# Minibinder substitutions against a nuclear transport factor 2 family protein

The target was a nuclear transport factor 2 family protein from Alphaproteobacteria.

Target sequence: MPSPSVLAAFVDLVHAGQFVEAYECFYAPSATVRENLEPPRVGLETLIAHERGVLARFKAVRGRAEAVLAAHDQVAINWVFEFDMGAGIVMTLEEMALQTWSGEKIVAERFYYDPAQMRPRGLEA

Starting binder sequence: SSLIEELAKFIKQVEKFIEKKEKEVKKAKKDGDEDEVKELEKQIEELKDALGRLFRLYGFLSQ

Co-folded model of the target and the binder:
Amino acid sequence: MPSPSVLAAFVDLVHAGQFVEAYECFYAPSATVRENLEPPRVGLETLIAHERGVLARFKAVRGRAEAVLAAHDQVAINWVFEFDMGAGIVMTLEEMALQTWSGEKIVAERFYYDPAQMRPRGLEA
Amino acid sequence: SSLIEELAKFIKQVEKFIEKKEKEVKKAKKDGDEDEVKELEKQIEELKDALGRLFRLYGFLSQ
């Protein structure tokens, strides 16, 4: 089970928009990440490359944890993300992450969300 | 509607909004309002940048 301070440090990196550093600091080299029913991405280098690709498609990305629950070696986080296109145009994503930790490293993570919520918003008529 | 469909609709709305802003630039130039022209041109540049990102995301999701 990760300590409360390790969890706080992980969440702080995400709150600061340091998504690649969060992968580098808290994910195991063999870690897997799965989105909904899609096949998992496997391995830290693959996870980082994908994250860089996502970040490149937006002007900015911001995330906040609305809730963090931990029991045994599992952590559940309710995330709210904003994907900023610029010019006041934003896409939002509210999702649940279920993480499995081994010591102070994440070894597996799955995100659960309804993709329909990501419709762009913010253009005023 | 799928996200791809909603994104396509939104791209069209952004294109229309840019056209509206371009007409406002012409009026501001005609009125001699140099500060308004500057602000509108900055907004148009930002909208075109966002439109480019929307197109790239649309292409990514359509693979």
């Amino acid at each position: 089970m990760p300590s409360p301070s390790v969890l706080a440090a992980f969440v702080d990196l995400v709150h600061a928009g340091q998504f690649v550093e969060a992968y580098e600091c808290f994910y195991a080299p063999s870690a897997t990440v799965r989105e909904n029913l899609e096949p998992p991405r496997v391995g830290l280098e693959t996870l980082i490359a994908h994250e860089r690709g996502v970040l490149a498609r937006f002007k900015a990305v911001r995330g906040r944890a609305e809730a963090v629950l931990a029991a045994h070696d599992q952590v559940a986080i309710n995330w709210v993300f904003e994907f900023d296109m610029g010019a006041g145009i934003v896409m939002t994503l509210e999702e649940m992450a279920l993480q499995t930790w081994s010591g102070e490293k994440i070894v597996a993570e799955r995100f659960y969300y309804d993709p329909a919520q990501m419709r762009p918003r913010g253009l005023e008529a | 509607s799928s996200l791809i469909e909603e994104l396509a609709k939104f791209i069209k709305q952004v294109e229309k909004f840019i056209e509206k802003k371009e007409k406002e630039v012409k009026k501001a130039k005609k009125d001699g309002d140099e500060d308004e022209v500057k602000e509108l041109e900055k907004q148009i540049e930002e909208l075109k940048d966002a439109l480019g990102r929307l197109f790239r995301l649309y292409g990514f999701l359509s693979q």

All structures and binding changes described here were computed, and none was measured.

## Step 1

Together, Phe10 to Asp, Val14 to Ser and Leu47 to Gln appeared to strongly disfavor predicted binding, so the starting binder remained the template. Phe10 had lain against target Ile89, Pro120, Arg121 and Leu123, Val14 against Leu123, and Leu47 against Ala87. The variant could not be placed reliably, probably because polar side chains suited this largely hydrophobic surface poorly.

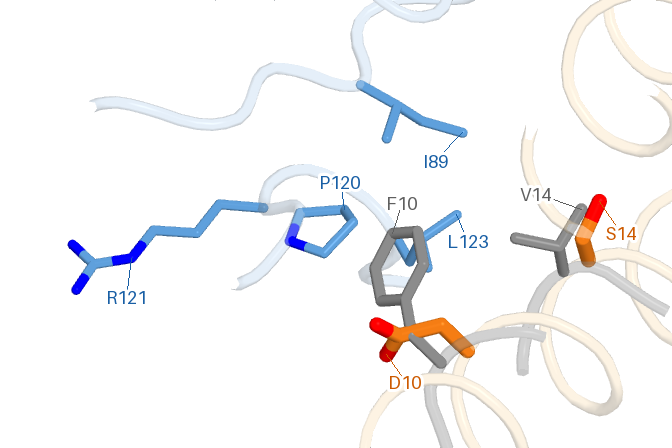
Phe10 to Asp and Val14 to Ser near target Ile89, Pro120, Arg121 and Leu123, with old side chains gray, new ones orange and target residues blue. Each close-up shows one of several predicted models, with close polar atoms joined by dashes; the text goes by what most predictions agree on, which may be fewer bonds.

## Step 2

Put simply, Lys20 to Leu and Glu46 to Tyr made the binder stick far less tightly in the model. Lys20 had had no steady partner, and Glu46 had only grazed target Ala87. Such sparse contacts did not explain why the variant lacked a credible binding mode.

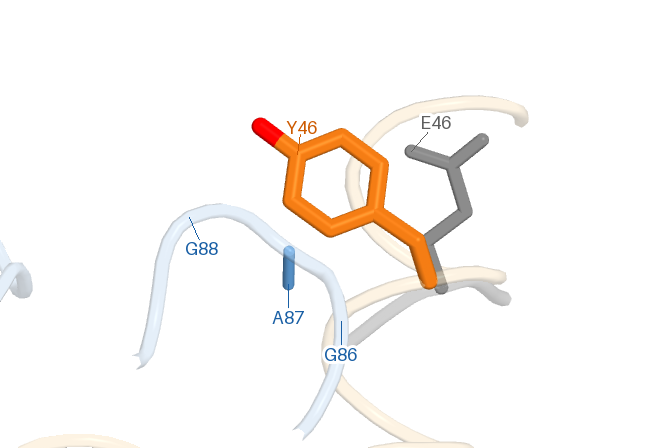
Glu46 to Tyr, laid onto the earlier pose, near target Gly86, Ala87 and Gly88.

## Step 3

There was reason to expect that Phe17 to Leu, Glu46 to Ser and Arg53 to Leu made binding much weaker. No dependable complex emerged. Phe17 had touched target Leu123 and Glu46 had been marginal, but Arg53 had lain along target Phe58, Lys59 and Met85 and hydrogen-bonded to the Met85 backbone. A leucine side chain cannot make that bond, so this substitution was a plausible culprit.

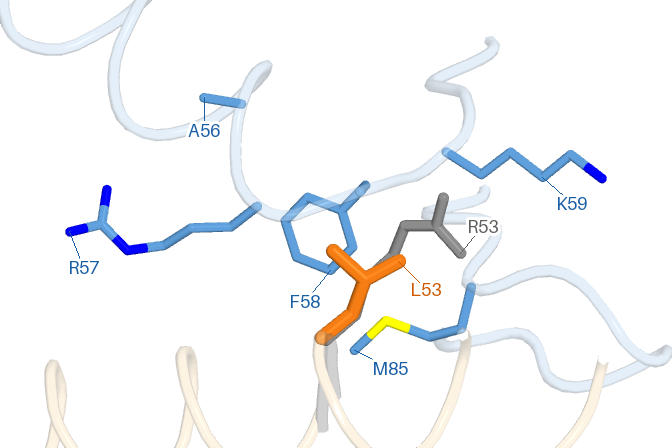
Arg53 to Leu near target Ala56, Arg57, Phe58, Lys59 and Met85.

## Step 4

Incorporating Phe17 to Val, Glu46 to Asp and Leu57 to Phe boosted predicted affinity, and this variant became the template. Val17 still reached target Leu123, and Asp46 settled against Ala87. Phe57 kept the leucine's partners, target Phe58, Met85 and Met91, and its ring may have filled that aromatic and methionine-rich patch better. Binder Leu3 also gained target Arg119, and binder Leu54 gained Ile89. No one substitution could be credited.

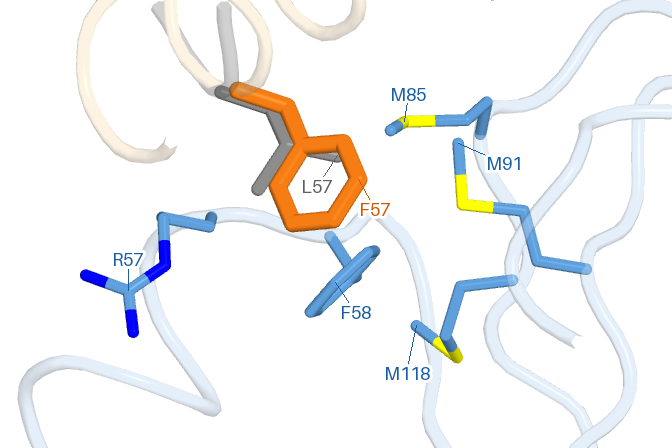
Leu57 to Phe near target Arg57, Phe58, Met85, Met91 and Met118.

## Step 5

With Leu3 to Met, Val17 to Leu and Ala50 to Trp, the modelled binder might well bind far less avidly. Leu3 had contacted target Met118 and Arg119, Val17 had met Leu123, and Ala50 had sat against Met85 and Gly86. The model found no convincing placement. The first two changes were conservative, so I suspected that tryptophan lacked room where a methyl group had already touched the target.

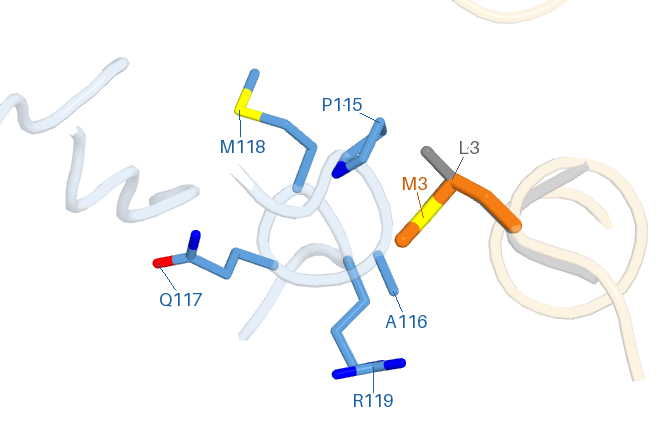
Leu3 to Met, laid onto the earlier pose, near target Pro115 through Arg119.

## Step 6

As a pair, Lys20 to Arg and Arg56 to Asp appeared to favor predicted binding, and both entered the template. Neither old side chain had held a steady contact. Arg20 now hydrogen-bonded to the backbone of target Ala125, and Asp56 formed a salt bridge with target Arg57. The charge reversal plausibly turned a repulsion between arginines into an attraction.

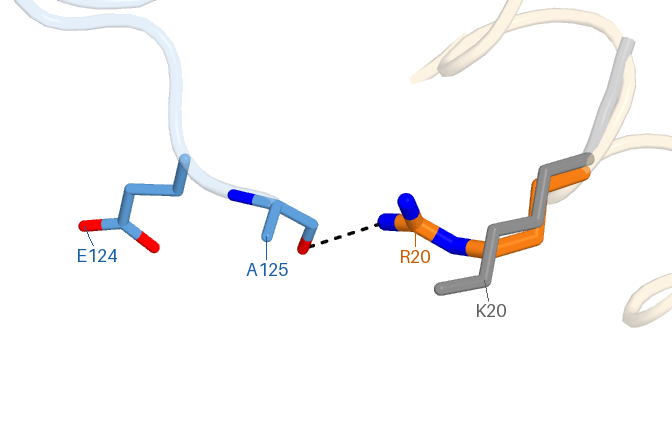
Lys20 to Arg near target Glu124 and Ala125.

## Step 7

Gln13 to Met, Arg53 to Ile and Leu54 to His made the binder stick much less tightly in the prediction, leaving its position uncertain. Gln13 had merely brushed target Leu123. The other substitutions seemed costlier: isoleucine could not supply the arginine's bond to target Met85, and histidine put a polar ring where Leu54 had nestled among Met85, Ile89 and Pro120.

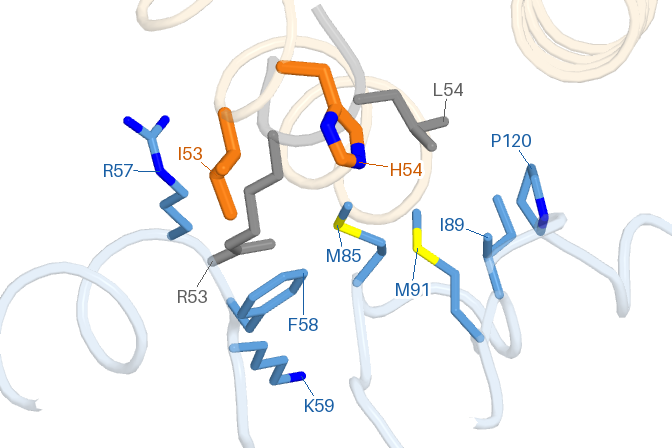
Leu54 to His and Arg53 to Ile, laid onto the earlier pose, near target Phe58, Met85, Ile89 and Pro120.

## Step 8

Leu7 to Val and Arg20 to Ile were expected to make binding neither stronger nor weaker, and the template was kept. Val7 still touched target Pro120, whereas Ile20 lost the hydrogen bond to Ala125. Unless the two effects cancelled, that bond was dispensable, which pointed tentatively to Asp56 as the more useful half of step 6.

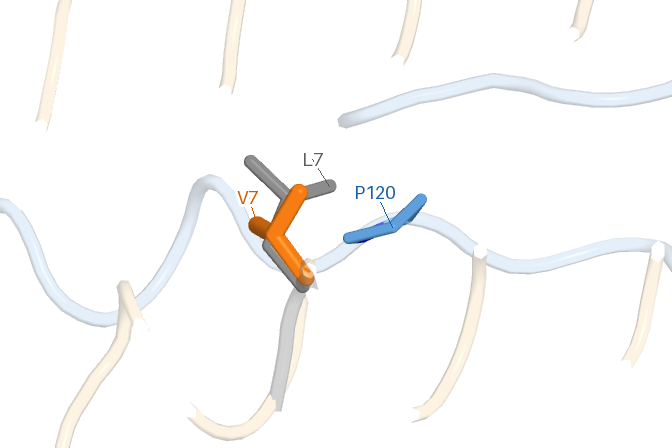
Leu7 to Val beside target Pro120.

## Step 9

Incorporating Glu6 to Trp and Phe10 to Ile sharply reduced predicted affinity, and no trustworthy complex remained. Glu6 had formed a salt bridge with target Arg119, which tryptophan could not replace. Isoleucine kept position 10 hydrophobic, but may have been too short to span target Ile89, Pro120, Arg121 and Leu123 as the ring had.

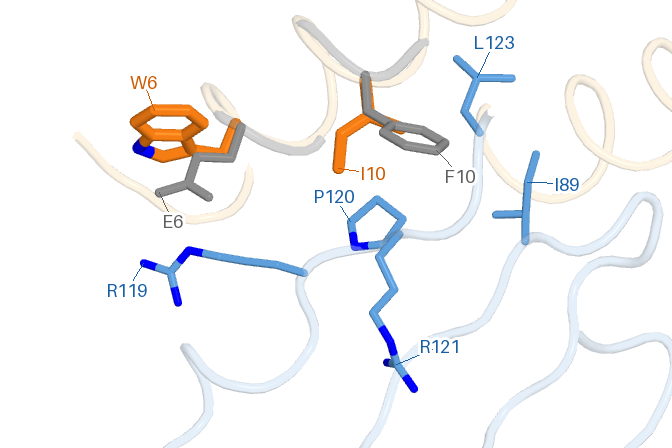
Phe10 to Ile and Glu6 to Trp, laid onto the earlier pose, near target Ile89, Arg119, Pro120, Arg121 and Leu123.

## Step 10

With Arg20 to Gly and Leu54 to Gln, the binder was likely to bind much less avidly, by the model's estimate. It had no well-defined placement. Since the Arg20 bond to target Ala125 had seemed expendable, suspicion fell on the polar amide facing target Met85, Ile89 and Pro120. Glycine might also have loosened the first helix.

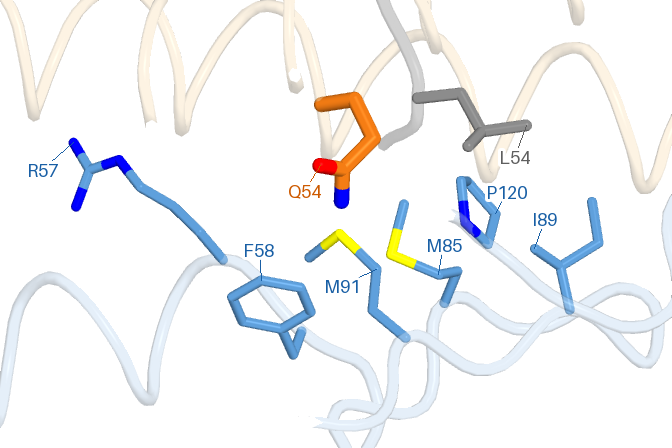
Leu54 to Gln near target Phe58, Met85, Ile89, Met91 and Pro120.

## Step 11

Taken as a set, Ala50 to Val, Arg53 to Ser and Leu54 to Lys appeared to heavily disfavor predicted binding. All three original residues had touched target Met85, and the variant could not be positioned with confidence. Valine added bulk, serine removed a long hydrogen-bonding side chain, and lysine brought charge to a hydrophobic patch. Any of these might have been enough.

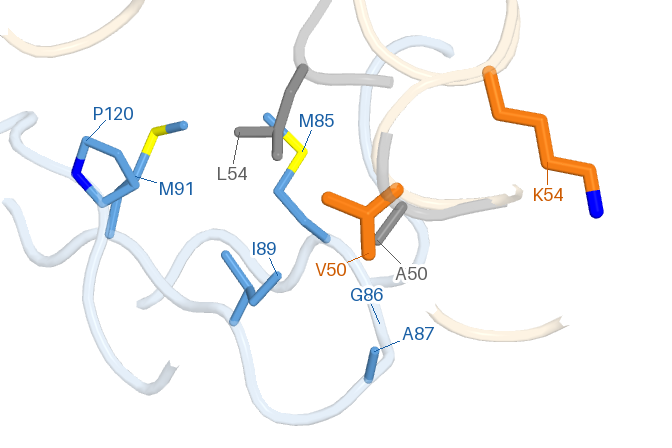
Leu54 to Lys and Ala50 to Val, laid onto the earlier pose, near target Met85, Gly86, Ile89 and Pro120.

## Step 12

In short, Val17 to Ala and Leu47 to Tyr made the modelled binder stick less tightly. Tyr47 kept target Ala87, reached Leu123 and hydrogen-bonded to Glu124, while Ala17 almost lost touch with Leu123. The new contacts may not have repaid the lost packing, particularly as an exposed hydrogen bond competes with water.

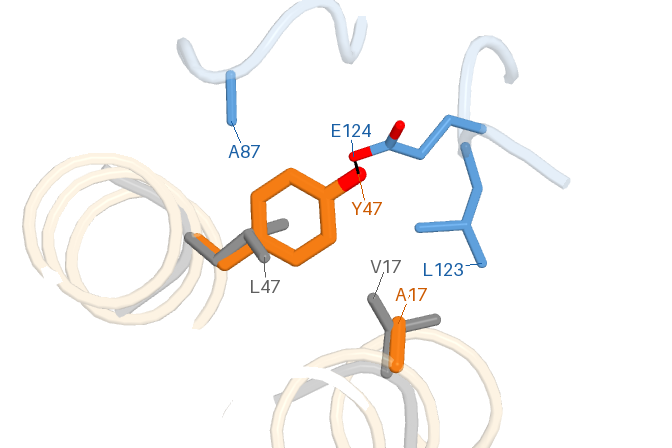
Leu47 to Tyr and Val17 to Ala near target Ala87, Leu123 and Glu124.

## Step 13

The model gave reason to expect that Ser2 to Thr, Lys9 to Glu, Ile44 to Val and Phe55 to Lys made binding stronger, and all were carried into the template. None of these positions touched the target steadily before or after, so contacts did not explain the gain. An effect on the binder's own fold or surface was possible.

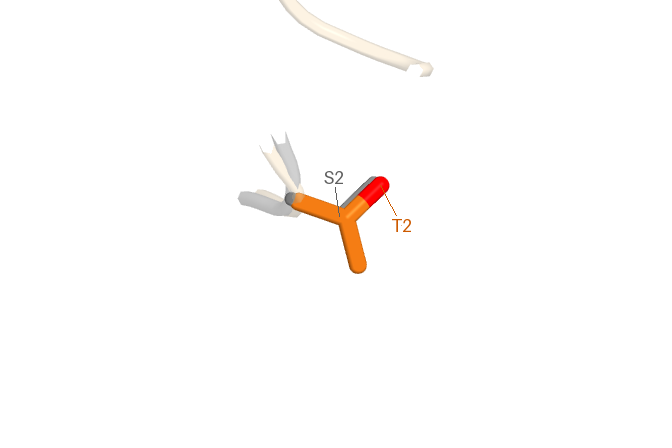
Ser2 to Thr, with no target residue close enough to be drawn.

## Step 14

Introducing Leu3 to Phe and Phe10 to Met greatly reduced predicted affinity. Phe3 kept target Met118 but exchanged Arg119 for Tyr113. Met10 gave up all the ring's partners and touched Met91 instead. Binder Glu6 picked up target Pro115 and Ala116, while binder Leu7 lost Pro120, Arg20 lost Ala125 and Leu54 lost Ile89. The first helix seemed to have slipped, perhaps for want of the Phe10 ring.

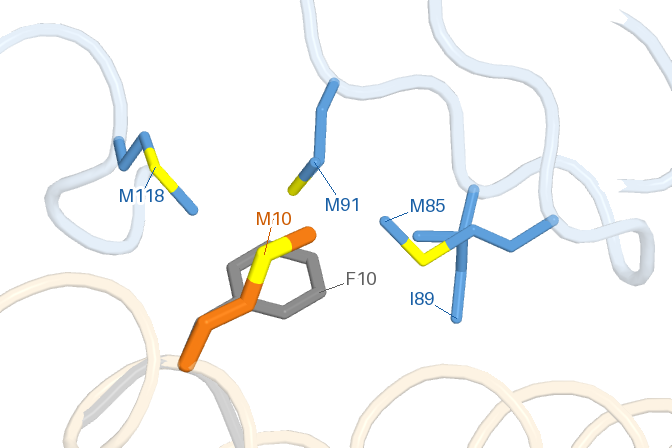
Phe10 to Met, with the old binder laid onto the new pose, near target Met85, Ile89, Met91 and Met118.

## Step 15

With Gln13 to Glu, Leu47 to Phe, Ala50 to Leu and Arg53 to Ile, the binder might well bind far less avidly, as modelled. Glu13 gained a salt bridge with target Arg119, Phe47 moved from Ala87 to Leu123, and Leu50 added Ile89 to its Met85 contact. Ile53 lost target Lys59 and the backbone bond. The whole binder shifted, pulling its Leu7 off target Pro120 and its Phe10 off Ile89, so the new contacts apparently came at the expense of the original fit.

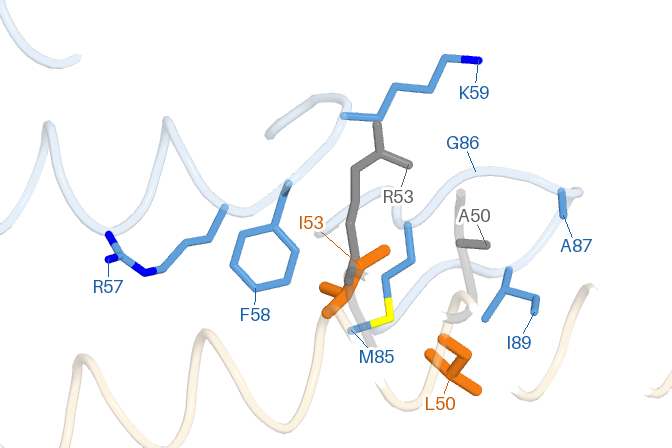
Arg53 to Ile and Ala50 to Leu near target Phe58, Lys59, Met85 and Ile89.

## Step 16

In combination, Ala50 to Phe, Phe57 to Trp and Phe60 to Trp appeared to strongly disfavor predicted binding. Ala50 had faced target Met85, binder Phe57 had met Phe58, Met85 and Met91, and Phe60 had leaned on target Arg57. No reliable arrangement survived. Every substitution enlarged a side chain already in contact, which suggested overcrowding.

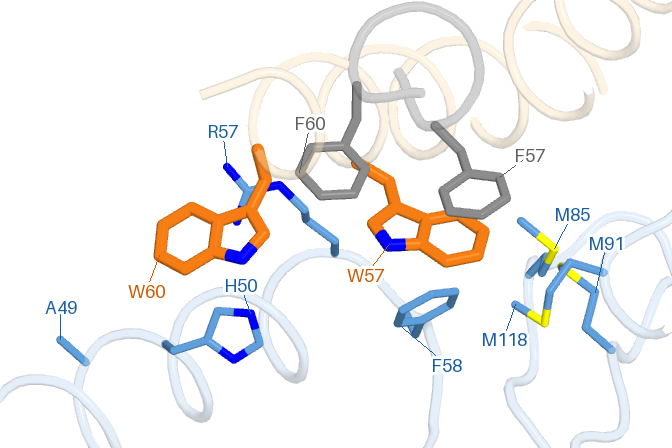
Phe57 to Trp and Phe60 to Trp near target Arg57, Phe58, Met85 and Met91.

## Step 17

Phe10 to Asp and Arg53 to Met left the binder sticking far less tightly in the calculation. Asp10 formed a salt bridge with target Arg119 and retained Pro120 and Leu123, but lost Ile89 and Arg121. Met53 lay against target Arg57, Phe58 and Met85 without the backbone bond. Binder Val14 and Val17 also lost target Leu123, and Arg20 lost Ala125. The salt bridge seemed poor compensation for all this.

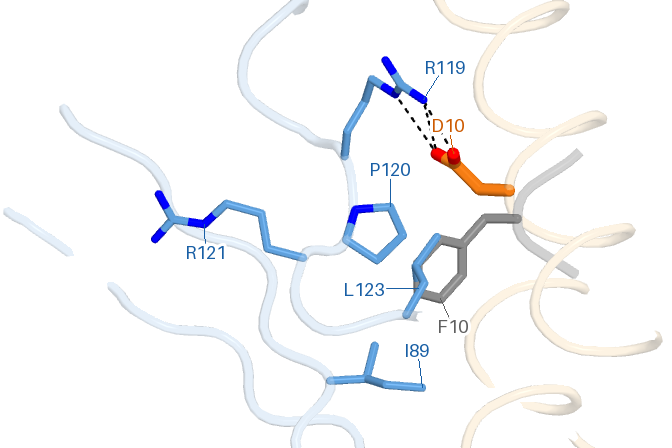
Phe10 to Asp near target Ile89, Arg119, Pro120, Arg121 and Leu123.

## Step 18

Val17 to Tyr, Arg20 to Lys, Arg53 to Lys and Phe57 to Leu were expected to make binding much weaker. Tyr17 added target Glu124 to its Leu123 contact, but Lys20 only skimmed Ala125. Binder Leu57 kept target Phe58 and gained Arg57 while losing both methionines. Lys53 scarcely reached target Arg57 and Met85 and made no backbone bond, suggesting that positive charge alone could not stand in for arginine.

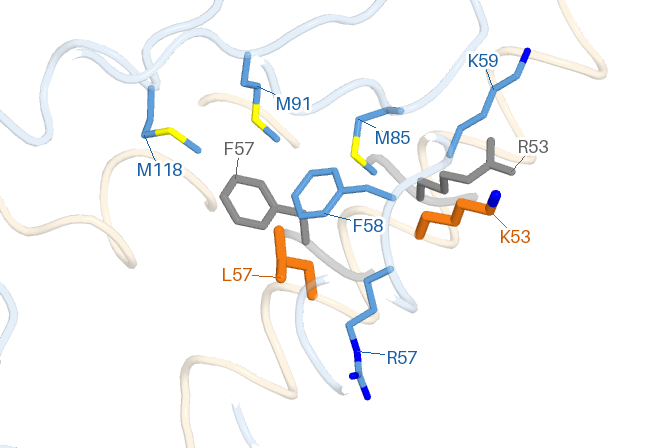
Phe57 to Leu and Arg53 to Lys near target Arg57, Phe58, Lys59, Met85 and Met91.

## Step 19

Incorporating Gln13 to Glu, Val14 to Leu and Arg53 to Ile cut predicted affinity severely. Glu13 again paired with target Arg119, and Leu14 kept Leu123. Ile53 retained target Phe58, Lys59 and Met85 but lacked the hydrogen bond. As in step 15, binder Leu3 lost target Arg119, Leu7 lost Pro120 and Phe10 lost Ile89. Either the missing bond or a pull from Glu13 could have caused that rearrangement.

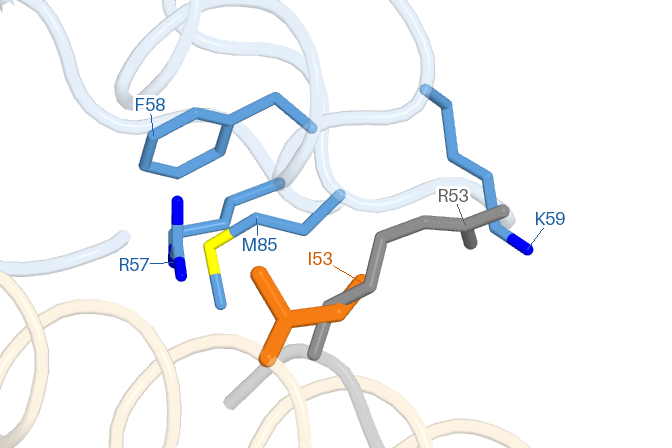
Arg53 to Ile near target Arg57, Phe58, Lys59 and Met85.

## What the target wanted from a binder

The best design was the template from step 13, which combined the substitutions of steps 4, 6 and 13. Its interface was confidently modelled, and it was predicted to bind far better than the starting binder.

Final binder sequence: STLIEELAEFIKQVEKVIERKEKEVKKAKKDGDEDEVKELEKQVEDLKDALGRLKDFYGFLSQ

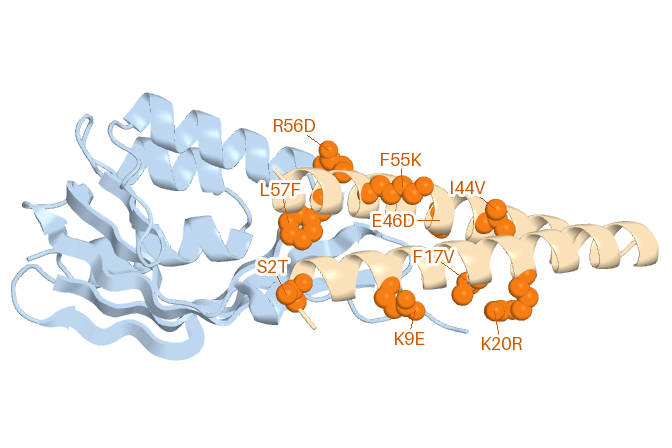
The final complex, with the target pale blue, the binder pale orange and side chains that differ from the start as orange spheres.

On the binder's first helix, the predictions favored a phenylalanine at position 10, spanning target Ile89, Pro120, Arg121 and Leu123. Around it they favored modest aliphatic side chains: Leu3 at target Met118, leucine or valine at position 7 against Pro120, and Val14 and Val17 against Leu123. Binder Glu6 paired with target Arg119, while the Arg20 bond to Ala125 seemed optional.

On the second helix, they favored a close fit around target Met85, with a small Ala50, a hydrogen-bonding Arg53, a hydrophobic Leu54 and an aromatic Phe57. Binder Leu47 covered target Ala87, and an acidic Asp56 joined Phe60 in engaging target Arg57.

The predictions argued against replacing Phe10 or Arg53, enlarging Ala50, or putting polar groups at position 54. Every such variant fared far worse, although each carried other substitutions too, so the individual blame remained an inference. New salt bridges and hydrogen bonds were favored only where the existing hydrophobic fit stayed intact.